The target was a SnoaL-like domain-containing protein.

Target sequence: MARLERVEAELALQRLAHNYCVAADGRDLPLWRSVWASEAVWETSADPDYIFTGIDAICVAVQRQWETFPVMQHGTVNQVLDIGSGSATGRCDVIIHVQLPDGGWITGGGTYEDRYERSDSGWRIGRRRVTAAFDLGPLSEVRP

Starting minibinder sequence: GRFFFAAAIARRLFSHVREYLIEHGVDPDYVDRLIRAARAGDDEAYRELLRLYYEVIRRARRRRR

The predicted pose of the binder on its target:
């Protein structure tokens, strides 16, 4: 792969990670659809019940999140990519804030392990797997 | 299947909603039945739980004025 072509791919894949967050947080369904390959798999947990296959299922899933959380904010950092001739893999860490309807907040995070596909329309996520997911809570009392 | 976001966030959400509804006078047995069904993938139960949560919040806000 030529040097310029690799730099362009790295920038495009970074933008893709940004657009995932911007679309989810901004309730932008057209942008959300543009992030995913048509046969993409979104694994939000290792539990099969939390795996969404195909762009239509992925869009339904995010709309349920929009119905649940008045505010969401995702941030991704620490992206590391391995770029091939028409596919790529990558990982990044995510920090998530979601607001509940009563004004409370959940903060959490995890790691995205991704596969990407290139087509005539550009790079898209083919599989995003959430691993090491957690939420931050107050310290709890330890009782004997 | 289920449409819900990551299991960790879902667990925290249900725990919080349960506590809030019970504190505001909703029958604990009813809340627990709704949460159990929602966790098992019953979308109608999930939507009812959310509707109830919004309704209780709305009532609580009206009592302030």

All structures and binding outcomes described here were predicted by computation, not measured by experiment.

The predicted effect of L13F on binding was positive. In the binder's first helix, leucine had rested against target F69, whereas phenylalanine reached target T68 and L100, probably covering this largely nonpolar patch more fully. Binder A7 also met target Y50. The mutant became the template, the best design so far and the basis for further mutations.

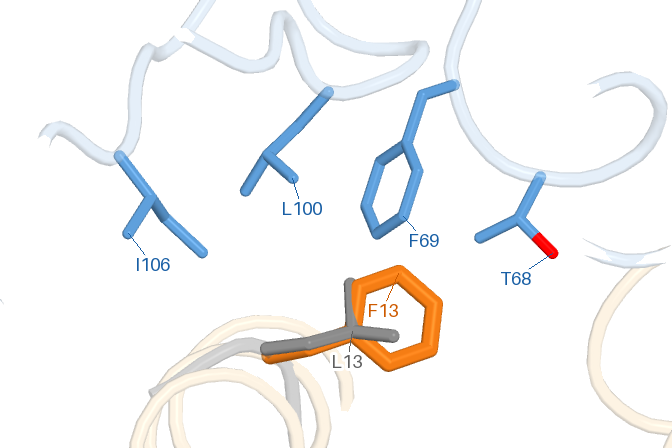
L13F is shown near target T68, F69 and L100, with the old side chain gray, the new one orange and target residues blue. Here and below, any dashes link polar atoms that lie close in one sampled model; the discussion ignores those that don't recur across predictions.

The G1Y+Y54K mutant was computed to be beneficial and became the template. At the binder's N-terminus, a faint contact with target D49 gave way to one with F52. In the third helix, lysine kept tyrosine's contact with target P101 and added a hydrogen bond to the backbone of E67. That bond may have helped, although the two mutations were not separated.

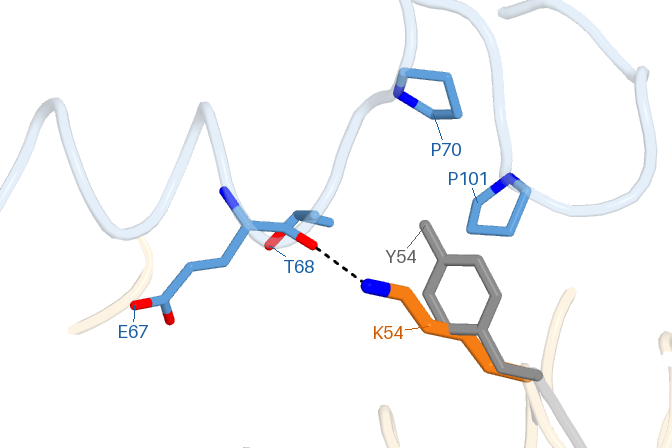
Y54K is shown beside target E67, T68 and P101.

Introducing F4I+F13Q+Y53H greatly lowered predicted affinity. Binder F4 had lain against target F52, A61, R64 and Q65, binder F13 against target T68 and L100, and binder Y53 against target P101 and D102, with a hydrogen bond to the latter. The mutant could not be placed reliably, so its contacts were unknown. Replacing three large rings plausibly removed too much packing surface.

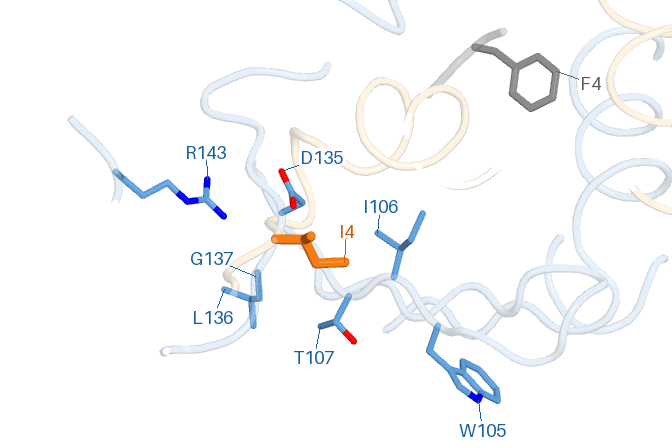
F4I, laid onto the template's pose, is shown with target W105, I106 and D135.

The modelled effect of F4L+I9R+R39Q was negative. Leucine in the N-terminal loop gave up the broad contacts of binder F4 and only grazed target Y50. Binder R9 still met target I106 but brought a charge to that nonpolar side chain, and binder R12 lost its salt bridge to target D135. Position 39, in the second helix, made no lasting contact in either form.

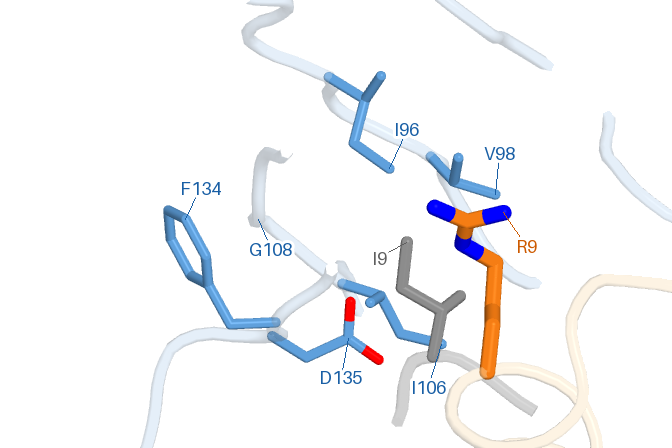
I9R is shown among target V98, I106 and D135.

For A7K+A8S, the computed verdict was favorable, and both first-helix mutations entered the template. Where alanine had made no steady contact, binder K7 paired with target D47 and lay along Y50, an arrangement suited to lysine's charged tip and hydrocarbon stem. Binder S8 traded alanine's packing against target F134 for light contacts with A133, F134 and D135, while binder F5 gained target I96.

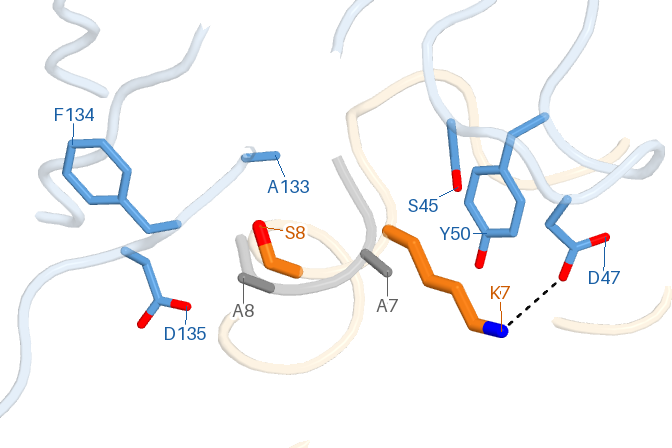
A7K+A8S is shown with target D47, Y50, F134 and D135.

Introducing A6S+F13Y+Y46F raised predicted affinity, and this mutant became the template. The mutated sites explained little. Binder S6 only brushed the target, binder Y13 kept the ring's contacts with target T68, F69 and L100, and binder F46 lost a hydrogen bond to target T68. The gain may have come from the loop, where binder F4 left target Q65 and binder F3 settled against target A61 and R64, its backbone hydrogen-bonding to Q65.

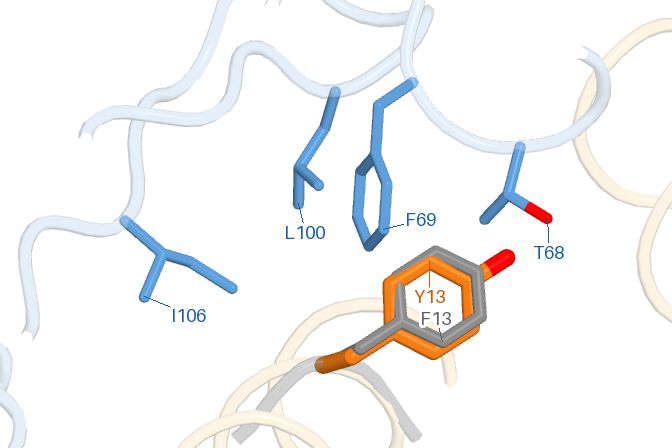
F13Y is shown beside target T68, F69 and L100.

The effect of F3R+Y20F+V56T was predicted to be negative. Binder F3 had spanned A61, R64, Q65 and T68 on a target helix. Arginine stayed against R64, formed a salt bridge with target E67 and hydrogen-bonded to T68, but lost the backbone bond to Q65. Binder F20 held target D102 more loosely than tyrosine had, and position 56 stayed out of the interface.

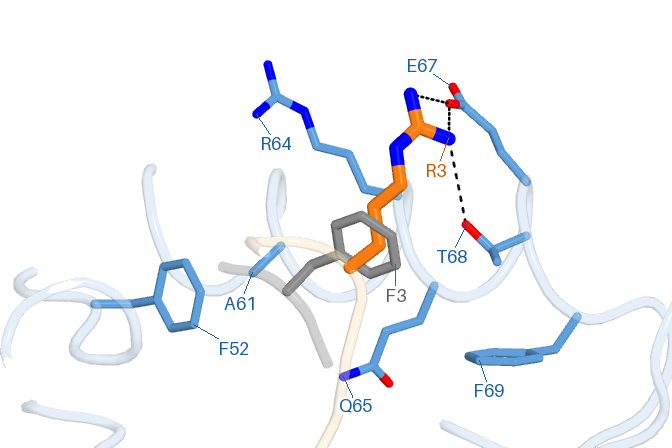
F3R is shown near target R64, Q65, E67 and T68.

The F3Y+I57M mutant was modelled as strongly detrimental. Binder Y3 kept the backbone bond to target Q65 but shifted from T68 toward F52 and V60. Binder F5 exchanged target Q65 and F69 for V94 and G109, while binder M57 retained target P101 and D102. A displaced loop may have been responsible, although the contacts did not readily explain so large a loss.

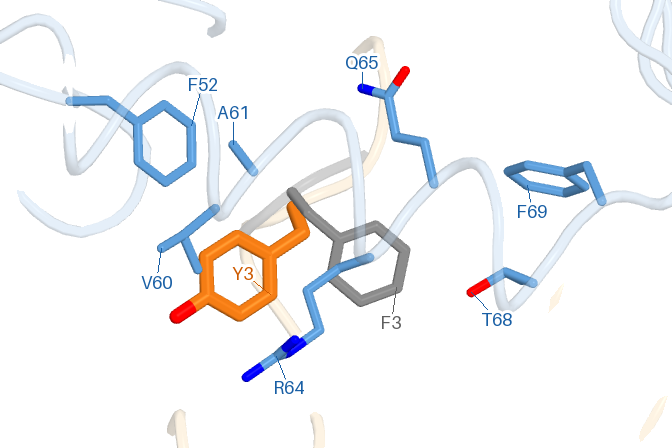
F3Y is shown among target F52, V60, A61, R64 and Q65.

Introducing F3T+F5M lowered the expected affinity. Binder F5 had occupied a largely hydrophobic pocket formed by target Q65, F69, M72, H74, I96 and V98, of which methionine reached only F69. Binder T3 left the target helix for Y50 and F52. Neither a flexible chain nor a short polar one appeared to reproduce the packing of a flat ring.

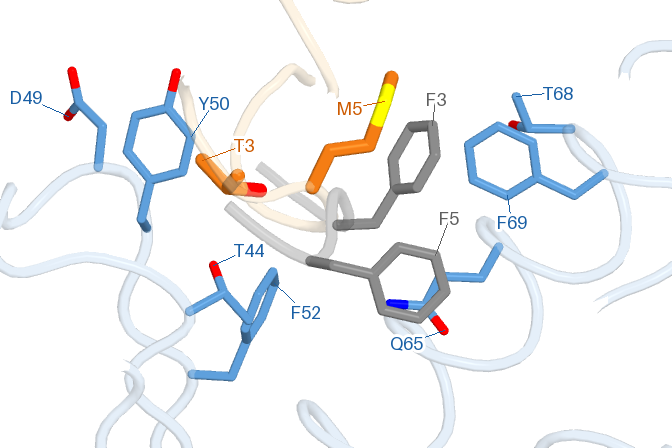
F3T+F5M is shown with target Y50, F52, Q65 and F69.

The computed effect of F3R+R12Q+R47D was negative. Binder R3 moved to target D49 and Y50, pairing with the aspartate, and binder F4 lost its backbone hydrogen bond to target T44. Binder Q12 replaced the salt bridge to target D135 with hydrogen bonds to D135 and the T107 backbone. Binder D47 gave up target E67 but turned a like-charge approach to target R64 into a salt bridge. The new polar contacts apparently did not offset the losses.

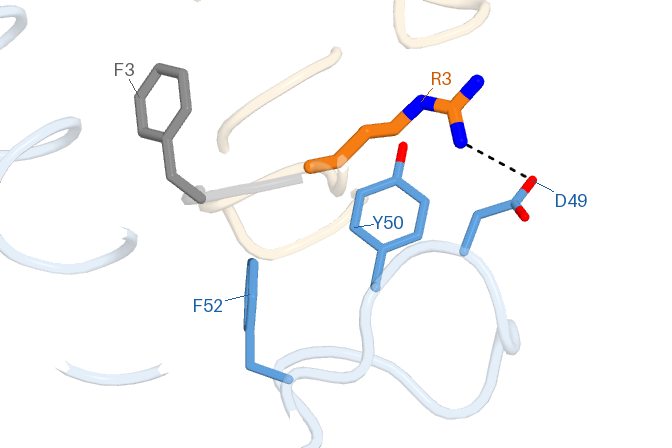
F3R is shown near target D49, Y50 and F52, with the template laid onto the mutant's pose.

For F5V+K54Y, the predicted verdict was unfavorable. Valine, probably too small for the pocket, lay instead against target W42, T44, A61 and Q65, and binder F3 lost much of its hold on the target helix. Restoring tyrosine at binder position 54 preserved contact with target P101 but removed the hydrogen bond to the E67 backbone.

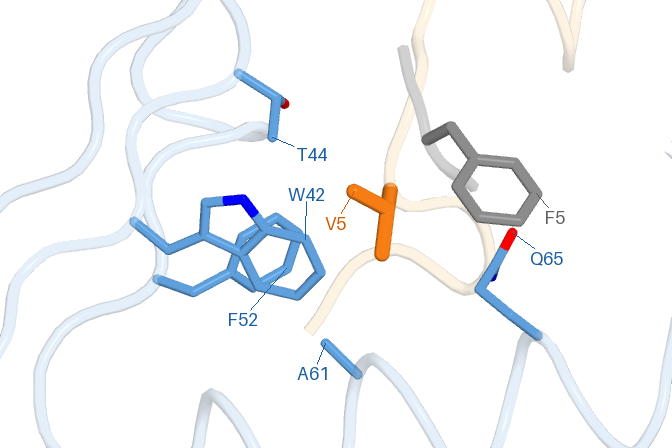
F5V is shown near target W42, T44, A61 and Q65, with the template laid onto the mutant's pose.

Introducing F3R+H16R+R64A into the binder sharply reduced its predicted affinity. Binder R3 again left the helix to pair with target D49, and binder F4 slid from target T44 and F69 to Q65 and T68, suggesting a rearranged loop. Binder R16 kept target L100 and formed a salt bridge with D102 in place of histidine's hydrogen bond. The binder's own position 64 had no stable contact before or after.

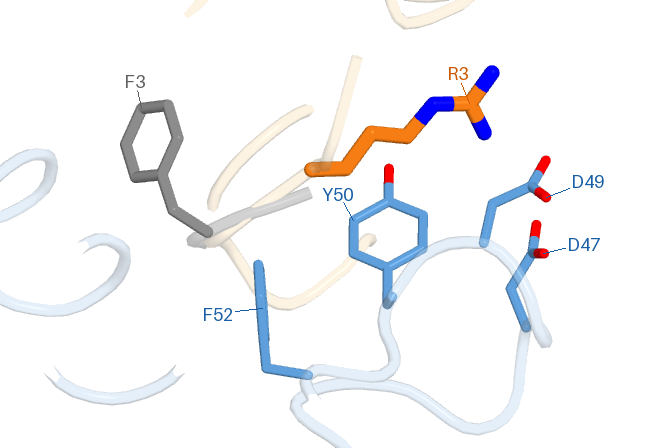
F3R is shown beside target D47, D49 and Y50, with the template superposed on the mutant's pose.

The effect of H16R+R47D+R58A on modelled binding was negative. Binder R16 paired with target D102, binder D47 with target R64, and binder R2 with target D49, while position 58 remained unengaged. However, the salt bridges from binder R47 to target E67 and from binder D43 to target R64 disappeared, as did the backbone bond from binder F4 to target T44. The new charge pairs seemed largely to replace existing interactions.

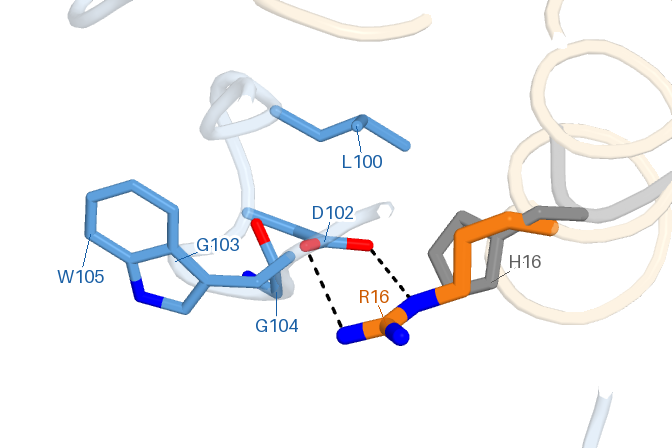
H16R is shown beside target L100 and D102.

The single mutant F3R was computed to be strongly detrimental. Arginine lay against target D49 and Y50, abandoning both the helix packing and the backbone bond to Q65, while binder F4 picked up target T68. This isolated the importance of binder F3, whose ring probably anchored the loop against the nonpolar portions of the helix's side chains.

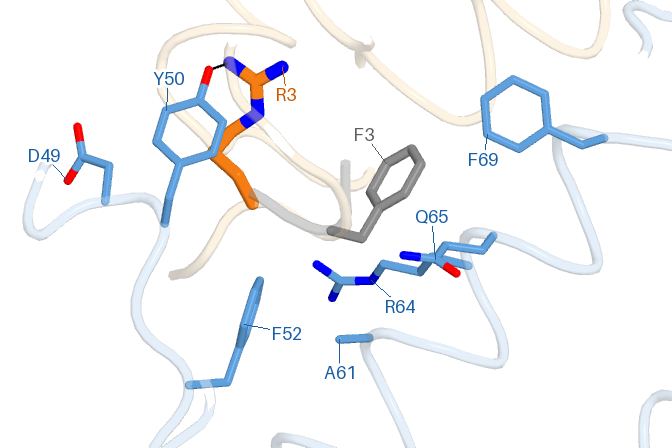
F3R is shown with target D49, Y50, A61, R64 and Q65.

Introducing F3T+K54M weakened predicted binding. Binder T3 retained target R64 and the backbone bond to Q65 but covered less of the helix than phenylalanine. Binder M54 still met target P101 yet lacked an amino group to donate a hydrogen bond to the E67 backbone. Either loss could have contributed.

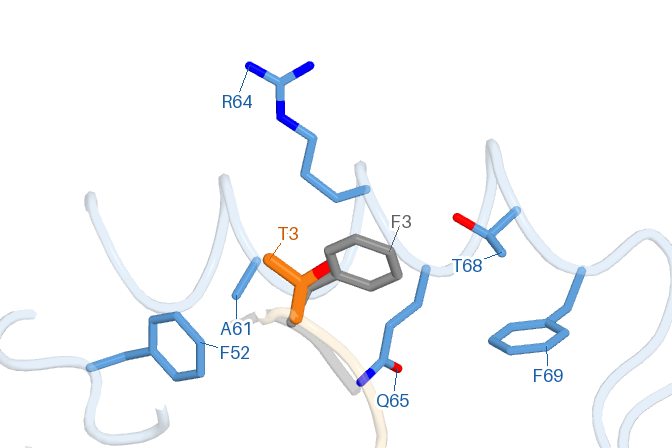
F3T is shown near target A61, R64, Q65 and T68.

The expected effect of Y1G+F3K was negative. In the template, binder Y1 had come to rest against target D49 and Y50, contacts that glycine did not maintain. Binder K3 left the helix to pair with target D49, and binder F5 lost target M72. As with several arginine mutants, the acidic target loop may have drawn the positive side chain away.

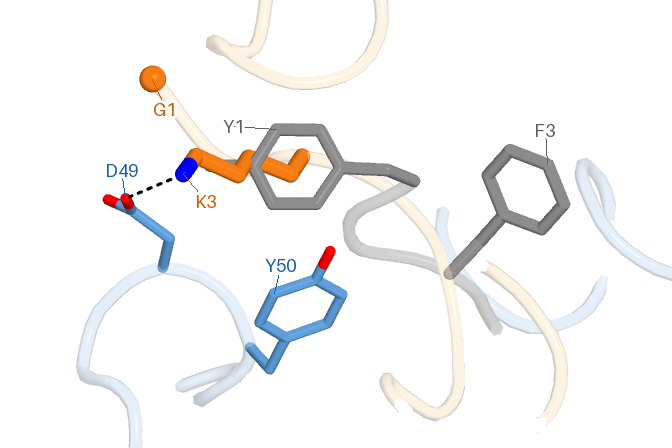
Y1G+F3K is shown beside target D49 and Y50, with the template laid onto the mutant's pose.

The S8T+I9L+F46Y mutant was predicted to be detrimental. In the template, binder S8 had hydrogen-bonded to both the side chain and backbone of target D135, whereas threonine bonded to the A133 backbone. Binder L9 added target F69 and binder Y46 regained its bond to target T68, but binder F3 lost target A61, R64 and the bond to Q65. That disturbance may have outweighed the gains.

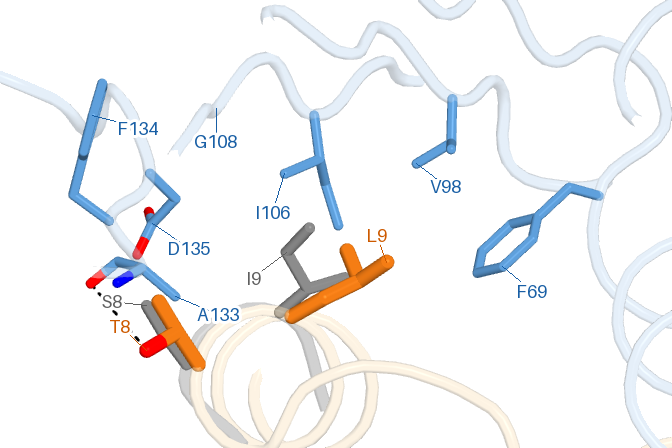
S8T+I9L is shown among target F69, I106, A133 and D135.

The best design was therefore the template established by A6S+F13Y+Y46F. It carried G1Y+A6S+A7K+A8S+L13Y+Y46F+Y54K relative to the start and was predicted to bind far better, with a confidently modelled interface.

Final sequence: YRFFFSKSIARRYFSHVREYLIEHGVDPDYVDRLIRAARAGDDEAFRELLRLYKEVIRRARRRRR

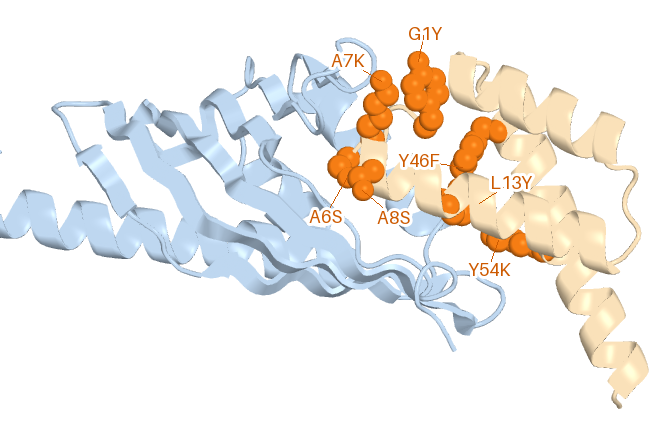
The final complex is shown with the target pale blue, the binder pale orange and the side chains that differ from the start as orange spheres.

Against this target, the predictions favored an aromatic N-terminal loop, with binder F3 on the target helix from A61 to T68, binder F4 bonded through its backbone to target T44, and binder F5 in the pocket around target F69, M72 and I96. They also favored a ring at binder position 13, against target T68 and L100. Only positions 3 and 13 were tested singly, so the other preferences were inferred from combined mutations and contacts.

Around this core, the favored design matched the target's acidic residues with cations or hydrogen-bond donors: binder K7 for target D47, binder S8 and R12 for target D135, and binder H16 and Y53 for target D102. Binder K54 reached the backbone of target E67, and binder I9 gave target I106 a nonpolar partner. The predictions disfavored mutants with smaller or charged replacements for the loop phenylalanines, and even one carrying tyrosine at position 3. Added salt bridges brought no net predicted gain where the loop lost its packing or backbone hydrogen bonds.